# Replacements in a minibinder against ribosomal protein uS7

The target is bacterial small ribosomal subunit protein uS7.

Target sequence: MAKKGSGYGPRGGDFRYNDEAVARLINAIMLDGKKVVATKIVYDAFDIIANKVEGGDALEVFRKAMGNVAPLVEVRSKRVGGATYQIPMEVPASRRTALAFRWIKQFAARRGGRSMAEKLAAELLDASNEQGASVKKRDEVHRMAEANKAFAHFRF

Starting binder: SVNEKFPAEEALEILLYHMILDEKDEKKLKEIFKKSGKEEISGSEVADLFEKNGALDIFEKFLKKLMPGGEFSDKEIKELMKKGVVALYEQYNQ

Computed backbone of the complex, before any changes:
């Protein structure tokens, strides 16, 4: 049985793959504490992916998608002495993965399609190929950080 | 320097890359550069081109992403555009 914690299964892994990131994806998909429903969605999505890729390695697709979506830099708003500054900052490792889960869930849900499993599979497949809305979001976050670096000298 | 010229095609590419425009604004920006007929352009000339074609609002949207809650006069938008285009171009060519 899964242990309590931030959405991790036993010893931090999920039941099928014993993988911590998959366990976190299940928790990110979960609504209203319905972990069984979220688990089915994720595993159905992985089955769809496995049927579409040579070699059937859905876990590898998922890992590549996470790597492609996770941002390295972002802008953070800081308020100092009544002024607000937009500062490009390196994203800490834990936040990189949290943002990737958030964007994948968010943009999968926005896709057209019949089921969340189908939408999640499509988003993960696209992301693994550096395509789709989640990767586009990462690119936009990086481009904004680059622009803020260029404009740093003009803020006053 | 804001008067130093660089390829107009690269200036357009850099602006499109960083400003992340919707389809309408992207099309307008491309038309403005095409209509100018310039092969090379300076930061000052980009600002003049935007102002002449009623496009300062497009750059203002970008500025508001960089500085949320900021208020900009047309004069301030032009000045930031002149300098900003040069800064983006220099960063692009590093």
């Amino acid at each position: 049985m899964a242990k309590k914690g931030s959405g991790y299964g036993p010893r931090g892994g999920d039941f099928r793959y014993n993988d911590e990131a998959v366990a976190r994806l299940i928790n990110a998909i979960m609504l209203d504490g319905k972990k069984v429903v979220a688990t089915k969605i994720v595993y159905d999505a992985f089955d769809i992916i496995a049927n579409k890729v040579e070699g059937g390695d859905a876990l590898e697709v998922f890992r590549k998608a996470m790597g492609n979506v996770a941002p390295l830099v972002e802008v953070r708003s800081k308020r100092v002495g009544g002024a607000t500054y937009q500062i490009p900052m390196e994203v800490p490792a834990s936040r990189r993965t949290a943002l990737a889960f958030r964007w994948i869930k968010q943009f999968a849900a926005r896709r057209g399609g019949r089921s969340m499993a189908e939408k999640l599979a499509a988003e993960l497949l696209d992301a693994s190929n550096e395509q789709g809305a989640s990767v586009k979001k990462r690119d936009e976050v990086h481009r904004m950080a680059e622009a803020n670096k260029a404009f740093a000298h003009f803020r006053f | 320097s804001v008067n130093e010229k660089f390829p107009a095609e690269e200036a357009l590419e850099i602006l499109l890359y960083h400003m992340i425009l919707d389809e309408k604004d992207e099309k307008k920006l491309k038309e403005i550069f095409k209509k100018s007929g310039k092969e090379e352009i300076s930061g000052s000339e980009v600002a003049d081109l935007f102002e002449k074609n009623g496009a300062l609002d497009i750059f203002e949207k970008f500025l508001k992403k960089l500085m949320p809650g900021g208020e900009f006069s047309d004069k301030e938008i032009k000045e930031l555009m002149k300098k900003g285009v040069v800064a983006l171009y220099e960063q692009y060519n590093q």

All structures and outcomes here are computed predictions, not experimental measurements.

## Phenylalanine in place of Leu66, tyrosine in place of Gln91

The binder's Leu66, on helix 4, rests against target Ala147, Asn148 and Phe151. Its Gln91, on helix 5, hydrogen-bonds to the target backbone at Glu146 and Ala150.

This mutant is predicted to bind far worse than the starting design, which remains the incumbent. No reliable bound arrangement emerges. Either new ring may crowd the target helix.

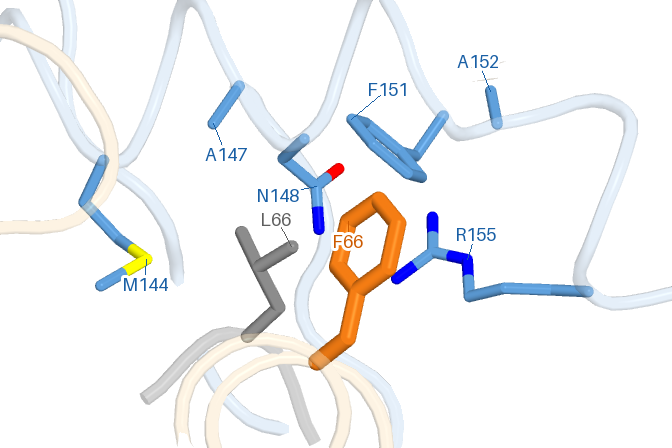
Phenylalanine (orange) in place of binder Leu66 (gray), with target residues including Ala147, Asn148 and Phe151 in blue. Dashes in these pictures mark polar contacts in a single prediction; the text follows the consensus of the predictions, so the two can differ.

## Asparagine in place of His18, alanine in place of Leu88

On binder helix 1, His18 touches target Glu146 and Ala147 and hydrogen-bonds to the backbone of target Arg143. Leu88, on binder helix 5, meets target Ala150 and Phe151.

The replacements are predicted to impair binding severely, and the new contacts are uncertain. Both shrink a side chain, plausibly leaving nonpolar target surface uncovered.

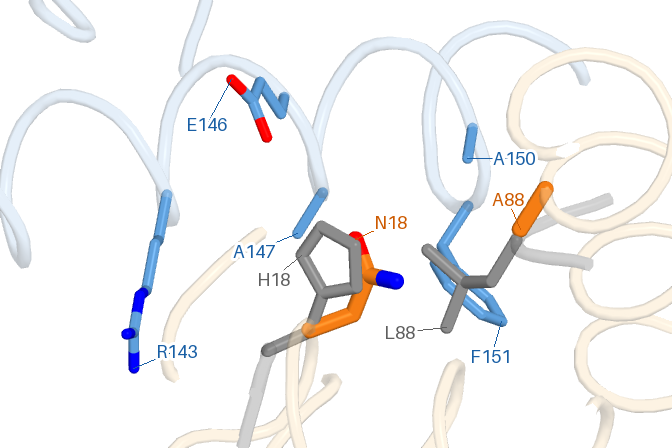
Asparagine and alanine in place of binder His18 and Leu88, near target Glu146, Ala147 and Phe151.

## Valine in place of both Leu63 and Leu66

Both leucines belong to binder helix 4. Leu63 grazes target Phe151, while Leu66 covers target Ala147, Asn148 and Phe151.

The mutant is predicted to bind more weakly and cannot be placed with confidence. Valine is shorter than leucine and less favorable in helices, so reach or helix stability may suffer.

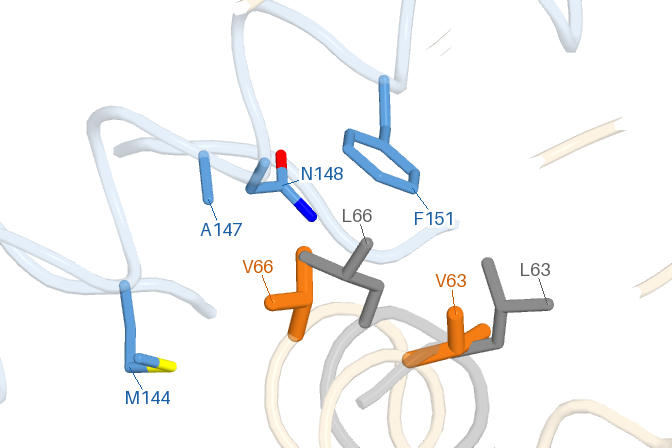
Valines in place of binder Leu63 and Leu66, with target Ala147, Asn148 and Phe151.

## Glutamine in place of Lys83, proline in place of Leu88

Along binder helix 5, Lys83 lies against target Phe154, and Leu88 against target Ala150 and Phe151.

Together these replacements are predicted to impair binding. The modelled complex is unreliable, but proline lacks the backbone hydrogen that helical bonding requires and could distort this helix.

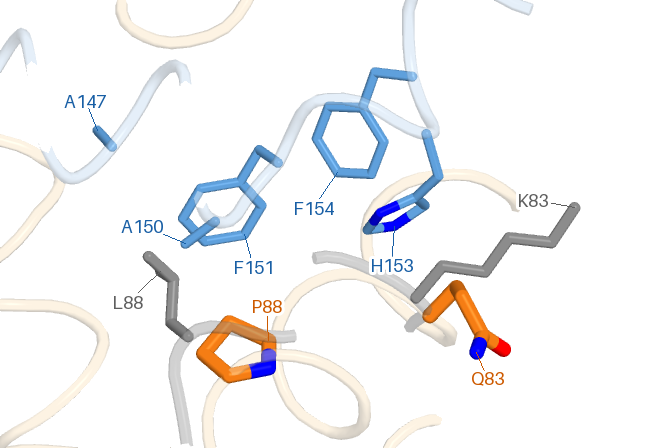
Glutamine and proline in place of binder Lys83 and Leu88, beside target Ala150, Phe151 and Phe154.

## Tryptophan in place of Tyr17, isoleucine in place of Lys83

Tyr17, on binder helix 1, leans on target Arg143 and hydrogen-bonds to target Glu146. Binder Lys83 contacts target Phe154.

Predicted binding is much weaker, with no trustworthy geometry. Tryptophan lacks tyrosine's hydroxyl and may miss the glutamate, although isoleucine could also be responsible.

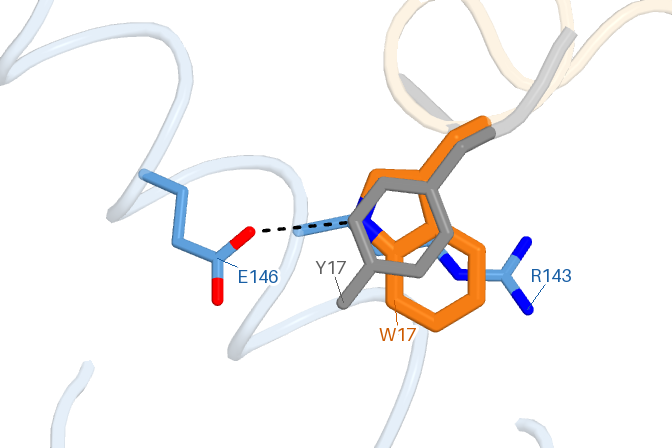
Tryptophan in place of binder Tyr17, with target Arg143 and Glu146.

## Valine in place of Ile14, tyrosine in place of Met67

Neither the binder's Ile14, in helix 1, nor its Met67, in the loop after helix 4, touches the target consistently.

This mutant is predicted to bind better and becomes the incumbent, carrying both replacements forward. Binder Tyr67 nestles against target Phe151 and Phe156 and hydrogen-bonds to the former's backbone. Binder Leu80 also gains contact with target Phe156, while binder Ile20 loses target Arg143.

Tyrosine suits such a site, offering a ring for aromatic packing and a hydroxyl for polar backbone atoms. It probably explains the gain, since binder Val14 still makes no lasting contact, but neither replacement is tested alone.

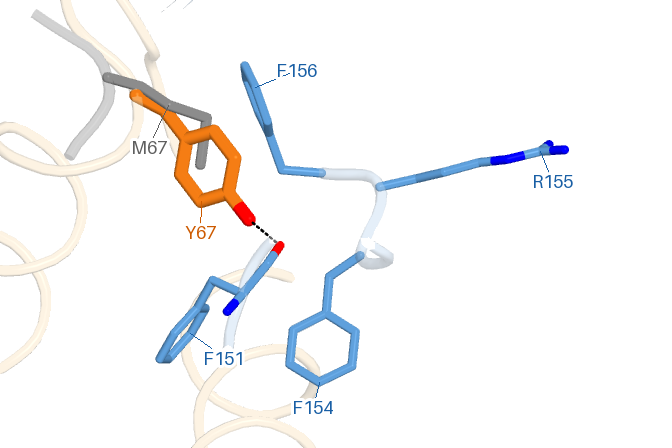
Tyrosine in place of binder Met67, with target Phe151, Phe154 and Phe156.

## Glutamate in place of Tyr17, lysine in place of Phe72

In the incumbent, Tyr17 engages target Arg143 and Glu146, and loop residue Phe72 touches target Phe156.

The pair is predicted to impair binding greatly, leaving the binder's placement unresolved. Glutamate may repel target Glu146, and lysine puts a charge where two hydrophobic rings met.

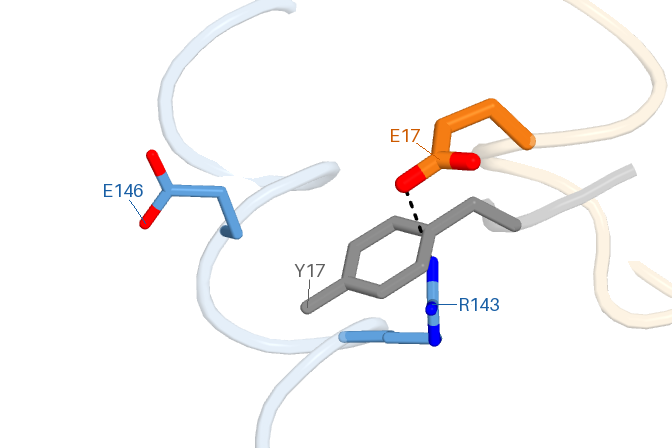
Glutamate in place of binder Tyr17, near target Arg143 and Glu146.

## Serine in place of Gly84, lysine in place of Gln91

On binder helix 5, Gly84 skims target Phe151 and Phe154. Binder Gln91 touches target Ala150 and hydrogen-bonds to the backbone of target Glu146.

The mutant is predicted to bind far more weakly, and its contacts cannot be read reliably. There may be little room for a side chain at the glycine, and charged lysine may fit less well than a neutral amide.

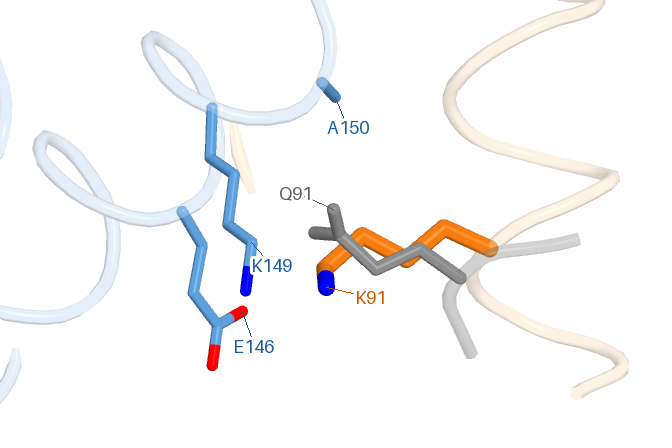
Lysine in place of binder Gln91, with target Glu146, Lys149 and Ala150.

## Isoleucine in place of Gly84, phenylalanine in place of Leu88

Binder Gly84 lies just within reach of target Phe151 and Phe154. One turn along, Leu88 contacts target Ala147, Ala150 and Phe151.

Much worse binding is predicted, without a dependable complex. Both replacements add bulk to one helical face and might push it away from the target.

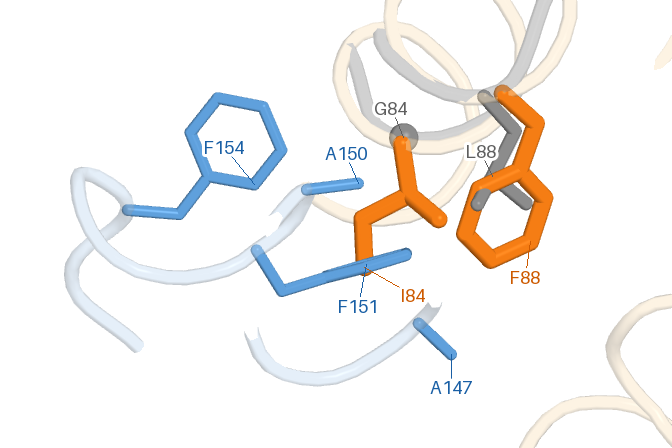
Isoleucine and phenylalanine in place of binder Gly84 and Leu88, overlaid on the incumbent's pose beside target Ala150, Phe151 and Phe154.

## Leucine in place of Phe59, glycine in place of Ala87

Phe59, on binder helix 4, brushes target Phe151. Ala87, on binder helix 5, sits against target Ala150 and Phe154.

These replacements are predicted to impair binding sharply. In the binder, Leu59 makes no stable target contact and Gly87 only grazes target Ala150. Binder Leu63 and Met81 pick up target Phe151, but binder Tyr17 loses its hydrogen bond to target Glu146. The added packing apparently cannot offset the losses, and glycine may also loosen the helix.

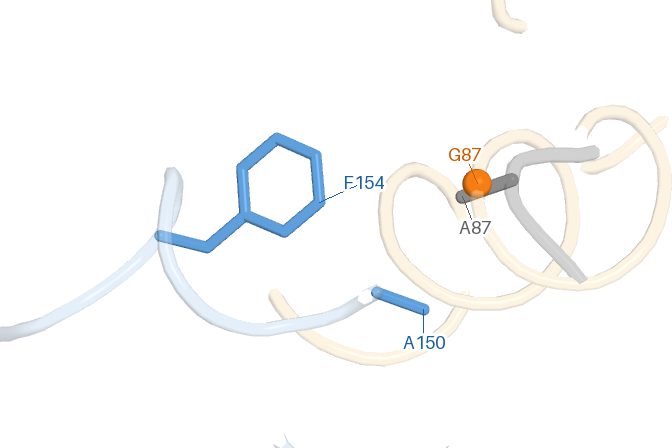
Glycine in place of binder Ala87, with target Ala150 and Phe154.

## Tyrosine in place of Ile20, asparagine in place of Glu76

The binder's loop residue Ile20 rests on target Glu140, while its Glu76, in helix 5, scarcely reaches target Phe156.

This mutant is predicted to bind much worse. Its position on the target is uncertain, and the modest original contacts do not explain so large a drop.

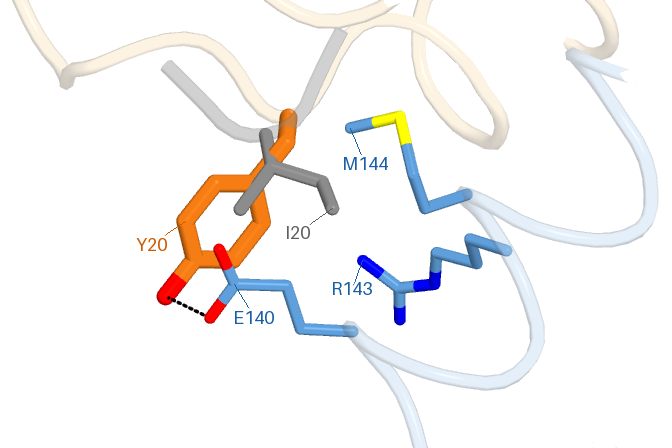
Tyrosine in place of binder Ile20, near target Glu140, Arg143 and Met144.

## Leucine in place of Phe59, histidine in place of Gln91

Binder Phe59 lightly touches target Phe151, and binder Gln91 links target Ala150 with the backbone of target Glu146.

The prediction is for far weaker binding. Binder Leu59 has no persistent target contact, and binder His91 merely brushes target Glu146. The binder's Ile20 regains target Arg143, but its Tyr17 loses the bond to target Glu146 and its His18 leaves target Ala147. Both mutants containing Leu59 lose that tyrosine bond, hinting that binder Phe59 supports the interface indirectly, though neither isolates it.

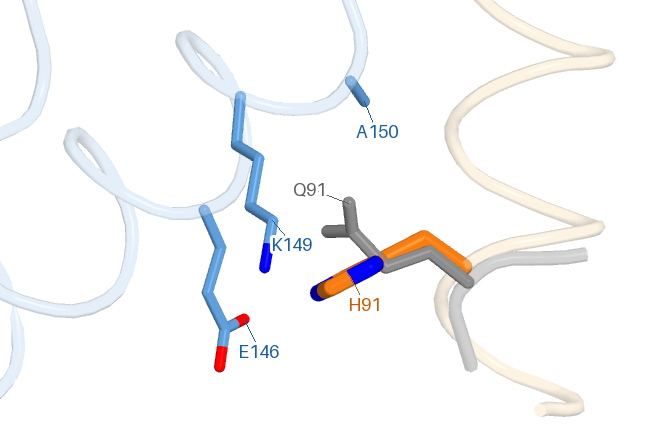
Histidine in place of binder Gln91, beside target Glu146, Lys149 and Ala150.

## Asparagine in place of Ile20, tryptophan in place of Lys83

The incumbent's Ile20 contacts target Glu140, and its Lys83 contacts target Phe154.

This combination is predicted to impair binding heavily and yields no convincing arrangement. Asparagine offers less nonpolar surface, and rigid tryptophan may not fit where flexible lysine does.

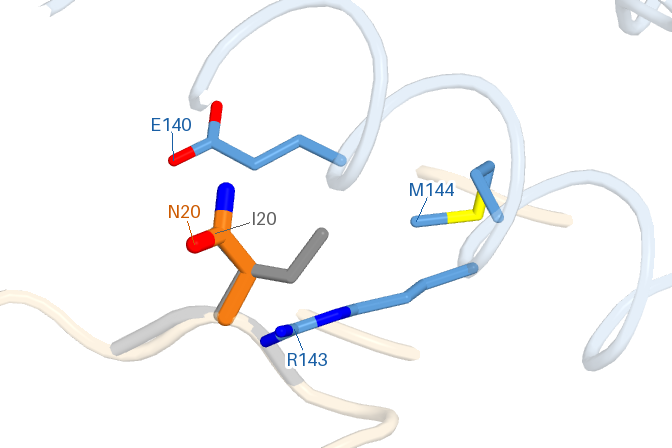
Asparagine in place of binder Ile20, overlaid on the incumbent's pose near target Glu140, Arg143 and Met144.

## Valine in place of Leu80, tyrosine in place of Leu88

From binder helix 5, Leu80 reaches target Phe156, and Leu88 meets target Ala147, Ala150 and Phe151.

The mutant is predicted to bind much more weakly, with its contacts unresolved. Valine may fall short of the target ring, while tyrosine may be too large and polar for its site.

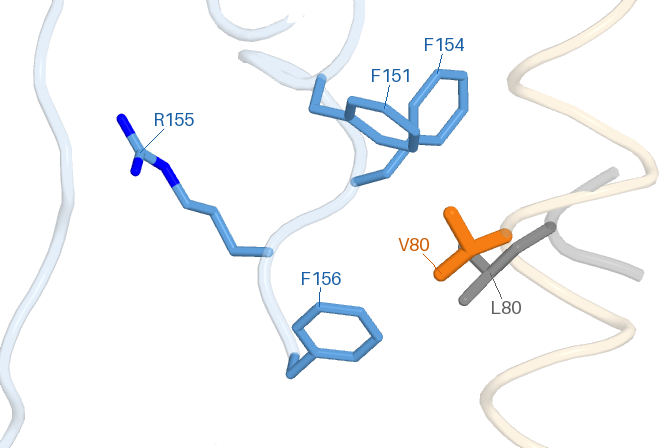
Valine in place of binder Leu80, with target Phe151, Phe154 and Phe156.

## Serine in place of Pro7, phenylalanine in place of His18

Pro7, in a binder loop, has no regular target contact. Binder His18 touches target Glu146 and Ala147 and hydrogen-bonds to the backbone of target Arg143.

The replacements are predicted to improve binding, and both enter the new incumbent. Binder Ser7 likewise makes no regular contact, while binder Phe18 keeps histidine's packing without its hydrogen bond. Binder Gln91 trades its backbone bond at target Glu146 for packing, and binder Leu88 loses target Ala150.

Given the earlier mutant with asparagine here, a ring covering target Ala147 may matter more than the hydrogen bond, though serine could contribute too.

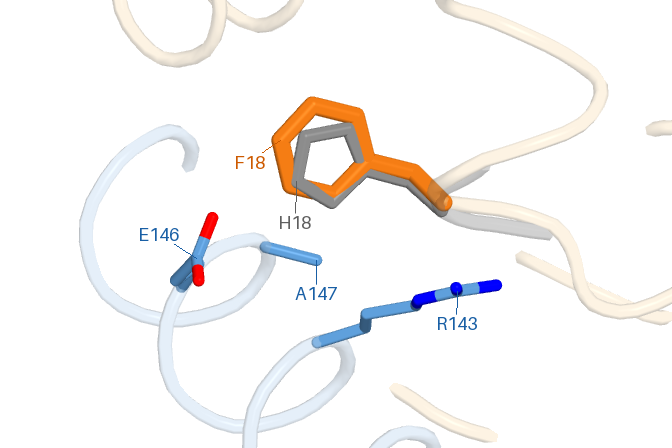
Phenylalanine in place of binder His18, with target Arg143, Glu146 and Ala147.

## The final design and what the target wants

The best design carries Ser7, Val14, Phe18 and Tyr67 and is predicted to bind far more tightly than the starting binder.

Final binder: SVNEKFSAEEALEVLLYFMILDEKDEKKLKEIFKKSGKEEISGSEVADLFEKNGALDIFEKFLKKLYPGGEFSDKEIKELMKKGVVALYEQYNQ

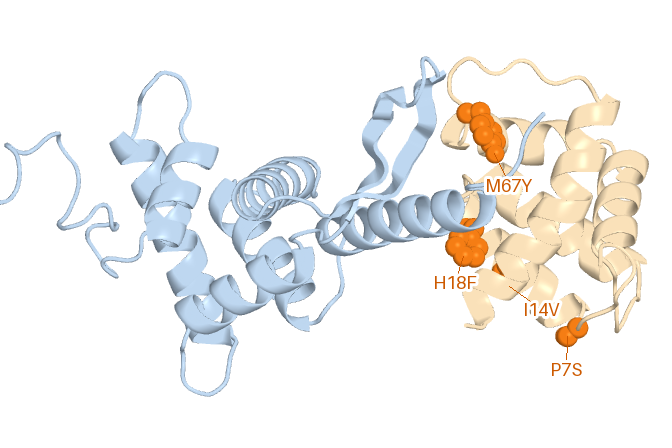
The final complex, with the target pale blue, the binder pale orange and side chains that differ from the start as orange spheres.

The predictions favor hydrophobic cover for target Ala147, Ala150, Phe151, Phe154 and Phe156. On the binder, this means rings at positions 18, 62, 67 and 72, leucines at 66, 80 and 88, small residues at 84 and 87, and a flexible lysine at 83. They also favor keeping binder Tyr17 for its hydrogen bond to target Glu146, along with the binder's Ile20, Phe59 and Gln91.

They disfavor crowding or disrupting binder helix 5, resizing the interface leucines, and exchanging contacting rings for charged side chains. Because every mutant pairs two replacements, each positional preference remains an inference.